Nanobody variants against a bacterial RelE/StbE family toxin

The nanobody covered a face of the target where helices lie alongside strands, a surface of hydrophobic side chains mixed with acidic and basic ones. The target was a bacterial addiction module toxin of the RelE/StbE family. All structures and outcomes here were computed, and none was measured in an experiment.

Target sequence: MLEIELKKKFTKDLKKYILNQKIELEVFDLVVENLRNQIPLDKRFKDHALSGTYKGCRECHIKPDVLLVYRVKDNVLTLVRLGSHSELF

Starting nanobody: QVQLQESGGGLVQPGGSLRLSCAASGFQLILYDMSWVRQAPGEGREWVSTIESEDGRTYYADSVEGRFTIARDNVKNTLYLLMDSLKSDDTAVYYCARILFGAVRGNYDYWGQGTQVTVSS

Modelled complex:
Amino acid sequence: MLEIELKKKFTKDLKKYILNQKIELEVFDLVVENLRNQIPLDKRFKDHALSGTYKGCRECHIKPDVLLVYRVKDNVLTLVRLGSHSELF
Amino acid sequence: QVQLQESGGGLVQPGGSLRLSCAASGFQLILYDMSWVRQAPGEGREWVSTIESEDGRTYYADSVEGRFTIARDNVKNTLYLLMDSLKSDDTAVYYCARILFGAVRGNYDYWGQGTQVTVSS
């Protein structure tokens, strides 16, 4: 199981999205658990690598319009951002 | 599936020690405030201790402060309650409980099945 690291911006993003009922906690928890255990995500989450601003990161779709940006390096899962495409890019 | 499974309870003499464990699955402990809550026979549930998600600050009921220690291992995804100087009044079923995201203690969305702690001579 990977170590887990949370960026401060991610923590704020998550609080906003959960408290405004924009995503379901159960789906989010499932995705993070799979990532932490290095289990491939279901294809519906459209997991893929990023370039440019988020070089070295990956993204997946918690919902079609809500993205989780994360990185796996040196046995650490880092949760970087959560939000819409327009908010993050 | 969110699951919480307590273990480590048992029979102990007054003044003794126990370590309770709560294995969490289906979520990451680092993201949630977590509590230990106990229930003595014929009584309501009593809050024991809380650990906060972000800074790991810990809080204790007056009845256990100085004797009990809450801790978590984020690698093993396991919550602990280290109990020292046990008294007969500590006899109860001990539950691990997850605090509803963004809420304060008392607002729990998931509970374990509990582990029995019995303190008797």

Numbering runs sequentially along each chain, with no antibody scheme applied. In the starting model, the binder's CDR1 lay across target Ile4, Leu6, Leu25, Phe28 and Asp29, while CDR2 met target Thr11. CDR3 reached target Leu14, Lys15 and Ile18, and its Arg98 formed a salt bridge with target Asp29. Each round mutated the current lead, meaning the best binder so far, and was judged against it.

In round 1, p.Tyr32Lys left the predicted association with the target less favorable than that of the starting design. Binder Tyr32, in CDR1, had rested against target Leu25 and Asp29 and hydrogen bonded to the latter. The lysine variant could not be placed on the target with confidence. Although lysine might seem a natural partner for an aspartate, it lacks the broad ring that probably made tyrosine fit here.

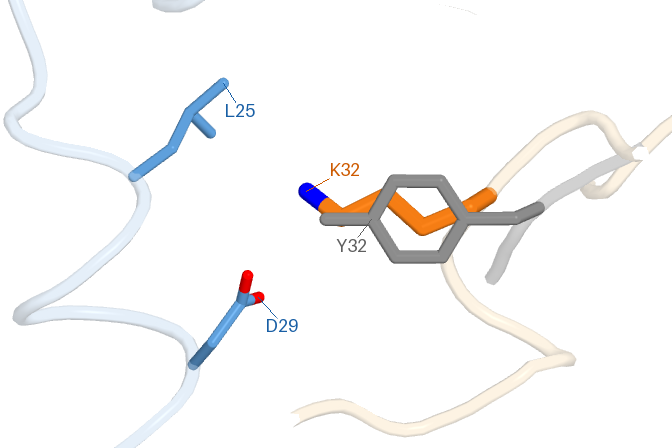
Binder p.Tyr32Lys beside target Leu25 and Asp29, with the old side chain in gray, the new one in orange and target residues in blue. Each close-up shows one of several predicted models, with close polar atoms joined by dashes; the text counts only contacts that most of the models share.

For round 2, our model estimated that p.Gln28Glu diminished binding. Gln28 of CDR1 had leaned on target Ile4 and hydrogen bonded to target Arg36, and no reliable pose emerged with glutamate. The mutation keeps the shape but adds a negative charge and removes a hydrogen bond donor, which may have been unwelcome so close to target Glu33.

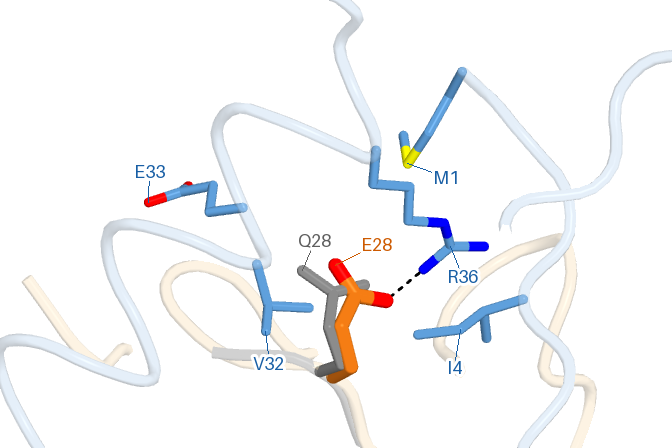
Binder p.Gln28Glu among target Met1, Ile4, Val32, Glu33 and Arg36.

The p.Tyr32Phe variant of round 3 was predicted to perform on par with the current lead. Without the hydroxyl, binder residue 32 lost its hydrogen bond and packing with target Asp29, but the ring stayed on target Leu25 and reached Ile18. Binder Leu31 also gained contact with target Phe10. Set beside the lysine result, this suggested that the ring mattered more than the hydroxyl. The starting design remained the lead.

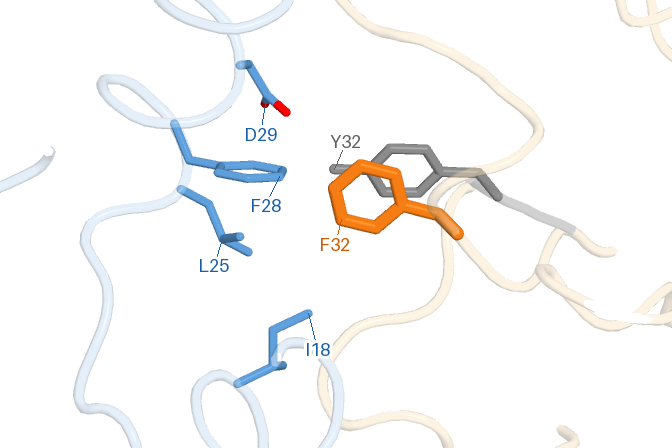
Binder p.Tyr32Phe with target Ile18, Leu25, Phe28 and Asp29.

In round 4, p.Leu31Lys/p.Tyr110Leu likely lost to the current lead on predicted binding. Leu31 of CDR1 had nestled against target Leu6 and Phe28, whereas Tyr110 of CDR3 had only grazed target Glu26. The variant had no dependable pose. A charge pushed into a hydrophobic patch was the more plausible cause, though neither mutation was tested alone.

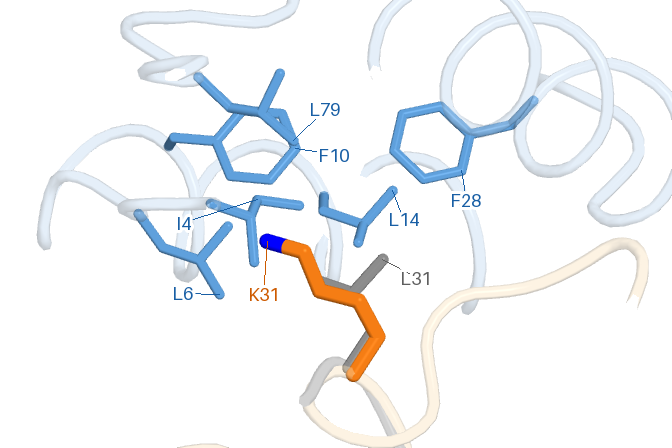
Binder p.Leu31Lys, laid onto the earlier design's pose, among target Ile4, Leu6, Phe10, Leu14, Phe28 and Leu79.

For the binder carrying p.Leu31Glu/p.Phe101Ser in round 5, the modelled association was disfavored relative to the current lead. Binder Leu31 had sat on target Leu6 and Phe28, and Phe101 of CDR3 had covered target Leu14, Lys15 and Ile18. With polar side chains at both positions, the model found no convincing arrangement. Either loss of hydrophobic surface could have been responsible.

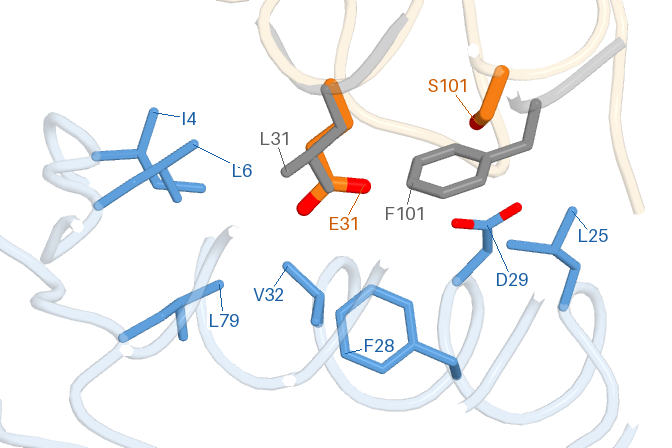
Binder p.Leu31Glu/p.Phe101Ser, laid onto the earlier design's pose, with target residues including Ile4, Leu6, Leu25 and Phe28.

In round 6, our model estimated that p.Phe101Pro boosted binding, and the variant became the current lead. Proline kept only target Ile18 from the phenylalanine's partners. Elsewhere, however, binder Gln28 gained a hydrogen bond to target Glu33, binder Leu31 reached target Phe10, and binder Glu54 met target Leu6. Proline restricts the backbone, so it may have shaped CDR3 in a way that let the other loops settle more closely.

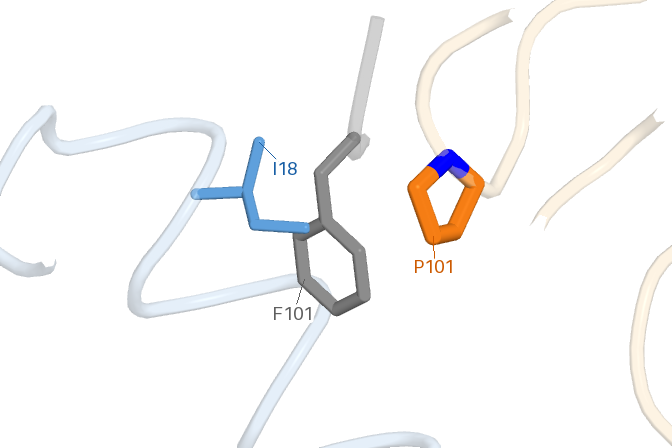
Binder p.Phe101Pro beside target Ile18, with the old binder laid onto the new pose.

The p.Phe27His variant of round 7 performed about as well as the current lead in the predictions and was not kept. Histidine lay against target Asp29 just as this CDR1 phenylalanine had, and binder Pro101 picked up contact with target Lys15. Next to an acidic side chain, a more polar ring apparently served equally well.

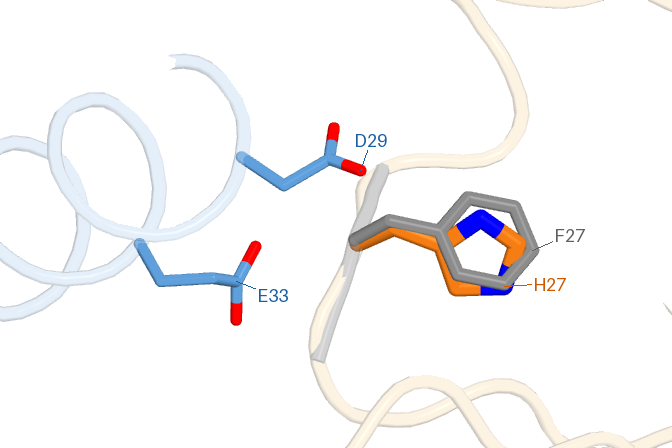
Binder p.Phe27His next to target Asp29 and Glu33.

In round 8, p.Leu31Tyr likely lost to the current lead, and by a wide margin in computed binding. Binder Leu31 had fitted among target Leu6, Phe10 and Phe28, and the tyrosine variant gave no trustworthy pose. The larger ring and its polar hydroxyl were probably more than this hydrophobic pocket could accommodate.

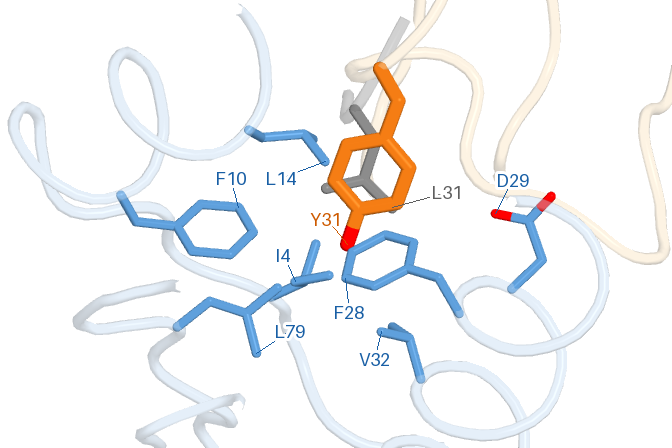
Binder p.Leu31Tyr among target residues including Ile4, Phe10, Leu14, Phe28 and Val32.

With p.Tyr32Glu/p.Leu100Trp in round 9, the predicted association was strongly disfavored relative to the current lead. Binder Tyr32 had engaged target Leu25 and Asp29, and Leu100 of CDR3 had rested on target Ile18. The variant could not be positioned reliably. Glutamate would remove the ring and put a like charge beside target Asp29, while tryptophan might crowd target Ile18, but their effects could not be separated.

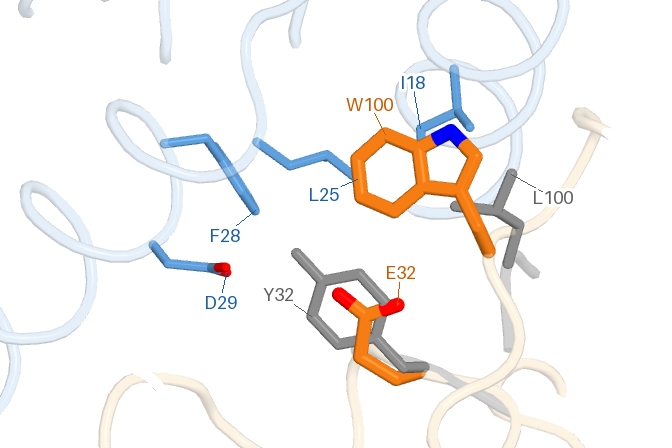
Binder p.Tyr32Glu/p.Leu100Trp, laid onto the earlier design's pose, with target Ile18, Leu25, Phe28 and Asp29.

For round 10, our model estimated that p.Leu31Asp sharply diminished binding. The leucine's packing against target Leu6, Phe10 and Phe28 gave way to an uncertain pose. Aspartate is close to leucine in size and branching, so the likely trouble was the cost of burying its charge among nonpolar residues.

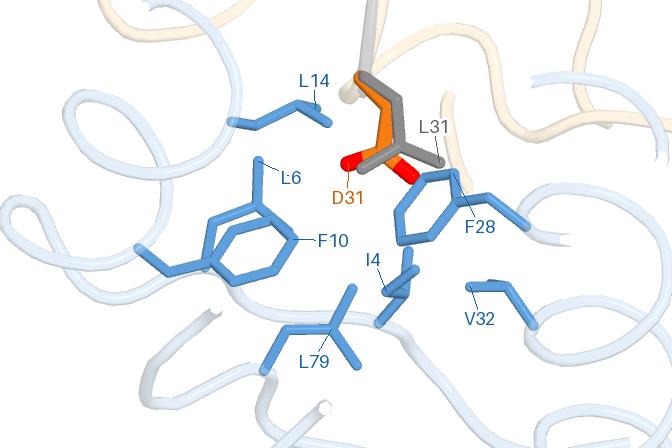
Binder p.Leu31Asp, laid onto the earlier design's pose, among target residues including Leu6, Phe10, Leu14 and Phe28.

The p.Gly26Asp/p.Pro101Ser variant of round 11 was predicted to perform far worse than the current lead. Gly26 of CDR1 had just brushed target Asp29 and Glu33, and binder Pro101 had lain on target Ile18. The model did not settle on a placement for the variant. The new aspartate may have been repelled by those acidic neighbors, and serine may have loosened CDR3 while offering Ile18 less nonpolar surface. Either or both could have contributed.

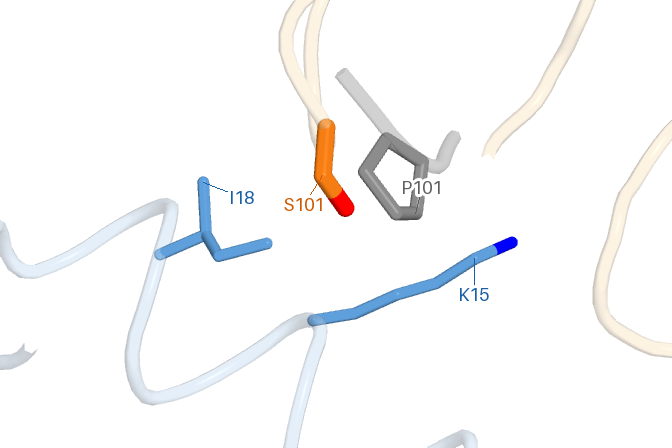
Binder p.Pro101Ser beside target Lys15 and Ile18.

In round 12, p.Glu54Asp/p.Pro101Phe likely tied with the current lead on predicted binding. In CDR2, Asp54 kept the contact with target Leu6 and added a salt bridge to target Lys8, while the restored Phe101 again covered target Leu14, Lys15 and Ile18. Binder Gln28 gained contact with target Val32 but lost its hydrogen bond to Glu33, and binder Leu31 drew away from target Phe10. The salt bridge may have offset the loss of proline. The lead kept Glu54 and Pro101.

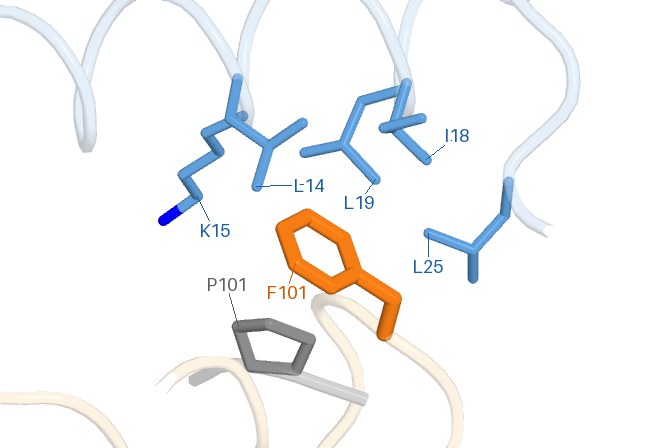
Binder p.Pro101Phe with target Leu14, Lys15, Ile18, Leu19 and Leu25, the old binder laid onto the new pose.

For the binder carrying p.Val104Ile/p.Asp109Tyr in round 13, the predicted association was strongly favored over the current lead, and both CDR3 mutations were carried forward. Binder Asp109 had scarcely reached target Leu25, whereas tyrosine packed against it, and binder Pro101 gained contact with target Lys15 and Leu19. Binder residue 104 had no consistent target contact before or after. An aromatic ring suits a leucine better than a carboxylate does, which offered a plausible explanation, but Ile104 could also have helped by shaping the loop.

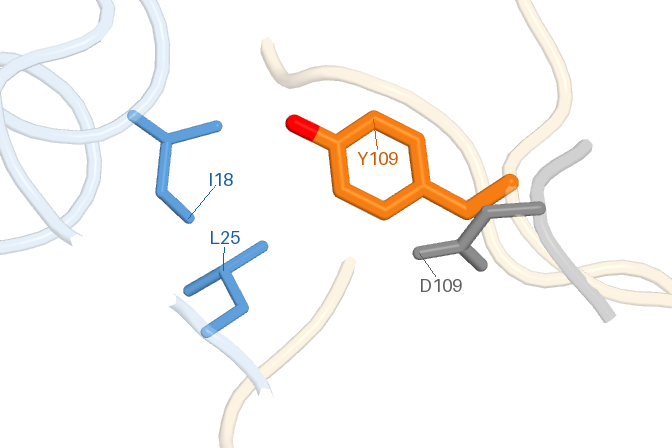
Binder p.Asp109Tyr beside target Ile18 and Leu25.

In round 14, our model estimated that p.Ser53Tyr weakened binding. Ser53 of CDR2 had made only glancing contact with target Thr11 and Lys15. Tyrosine hydrogen bonded to the backbone of both and lay against Thr11. These added contacts did not explain the decline, and serine was retained.

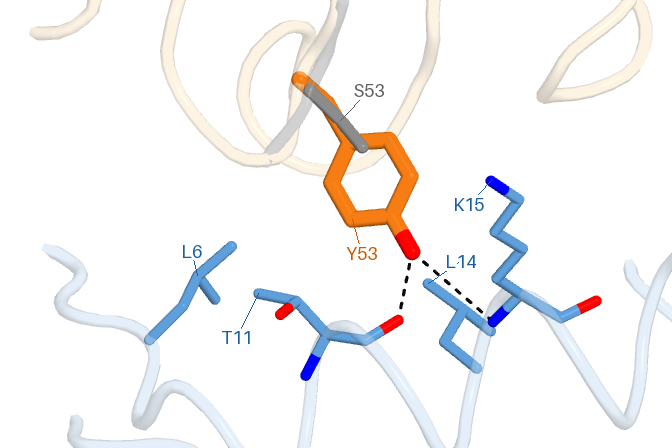
Binder p.Ser53Tyr with target Leu6, Thr11, Leu14 and Lys15.

The p.Asp33Gly/p.Tyr109Asp variant of round 15 performed worse than the current lead in the predictions. Glycine removed the salt bridge that Asp33 of CDR1 made with target Lys15 in that lead, and aspartate at binder position 109 again only skimmed target Leu25. Packing was also lost between binder Leu31 and target Leu14, binder Tyr32 and target Ile18, and binder Pro101 and target Leu19. The result was consistent with a role for both Asp33 and Tyr109, without isolating either.

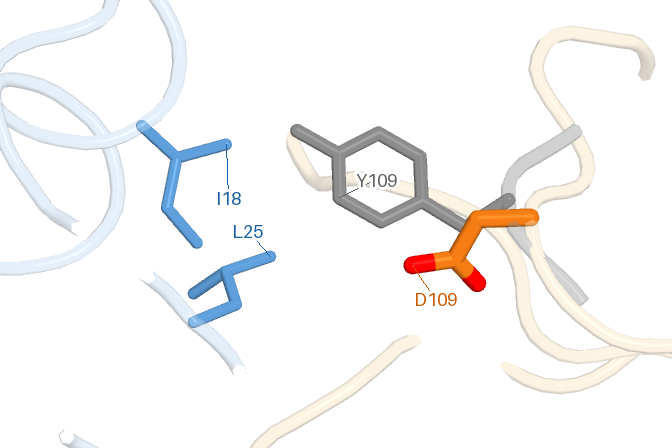
Binder p.Tyr109Asp beside target Ile18 and Leu25.

In round 16, p.Gln28Thr likely tied with the current lead on computed binding and was not adopted. Binder Gln28 had contacted target Ile4 and Arg36 and hydrogen bonded to Glu33. Threonine kept the Ile4 contact and hydrogen bonded to both Glu33 and Arg36. Like glutamine and unlike glutamate, it is neutral and can both donate and accept hydrogen bonds, which probably suited these oppositely charged target neighbors.

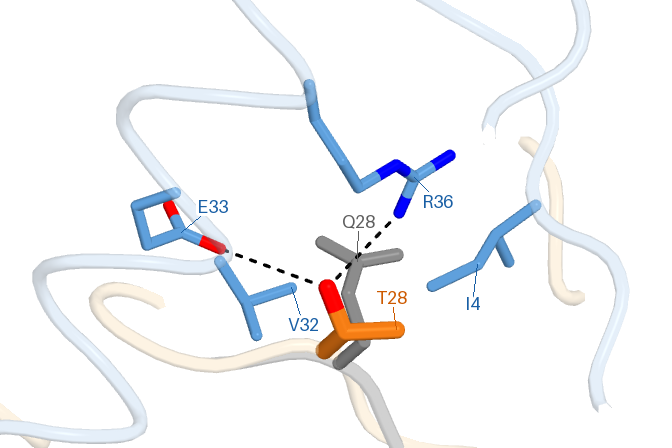
Binder p.Gln28Thr among target Ile4, Val32, Glu33 and Arg36.

With p.Glu54Gly in round 17, the modelled association was favored over the current lead, and the mutation was kept. Binder Glu54 had by then been resting on target Thr11. Glycine only grazed target Leu6 and Thr11, and binder Pro101 lost its contact with target Leu19, so the contacts did not account for the gain. Glycine may have eased the CDR2 turn or spared the cost of partly burying a charge.

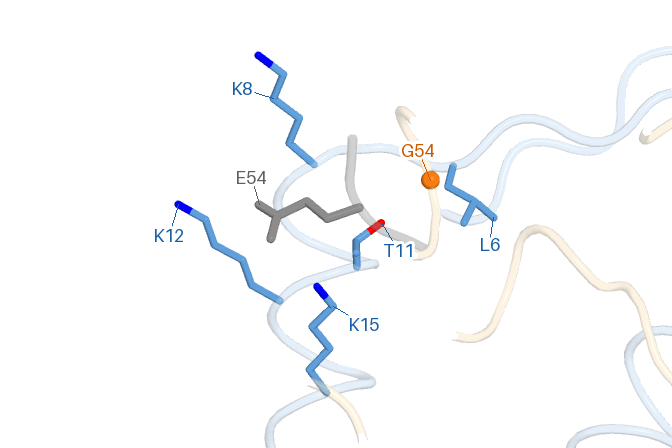
Binder p.Glu54Gly with target Leu6, Lys8, Thr11, Lys12 and Lys15.

The best design overall was the round 17 variant, which carried p.Glu54Gly/p.Phe101Pro/p.Val104Ile/p.Asp109Tyr. It ranked far above the start in predicted binding, and its interface was modelled with confidence.

Final nanobody: QVQLQESGGGLVQPGGSLRLSCAASGFQLILYDMSWVRQAPGEGREWVSTIESGDGRTYYADSVEGRFTIARDNVKNTLYLLMDSLKSDDTAVYYCARILPGAIRGNYYYWGQGTQVTVSS

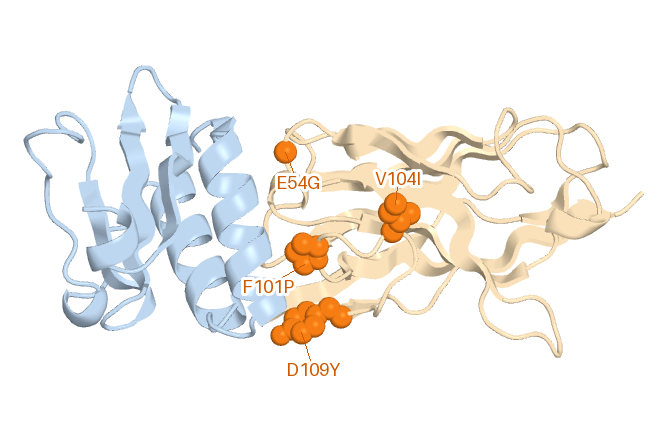
The whole final complex, with the target in pale blue, the binder in pale orange and the side chains that differ from the start as orange spheres.

Taken together, the predictions favored a binder whose CDR1 carried much of the interface. At its center was Leu31, seated among target Leu6, Phe10, Leu14 and Phe28, with binder Ile30 alongside on target Ile4 and Leu6. Binder position 32 did best with an aromatic ring, tyrosine or phenylalanine, over target Ile18 and Leu25. Position 28 suited a neutral hydrogen bonding residue, glutamine or threonine, by target Glu33 and Arg36, and position 27 accepted phenylalanine or histidine. Salt bridges joined binder Asp33 to target Lys15 and binder Arg98 to target Asp29, although Asp33 was never mutated alone and Ile30 and Arg98 were never mutated at all.

In the other loops, the predictions favored glycine at binder position 54, proline at 101 against target Lys15 and Ile18, and tyrosine at 109 against target Leu25, the last in company with Ile104. They disfavored a charge or a tyrosine at binder position 31, lysine at 32, glutamate at 28 and tyrosine at 53. Aspartate at 26, glutamate at 32, tryptophan at 100 and serine at 101 appeared only in paired mutations that ranked lower, so the case for avoiding each was less certain.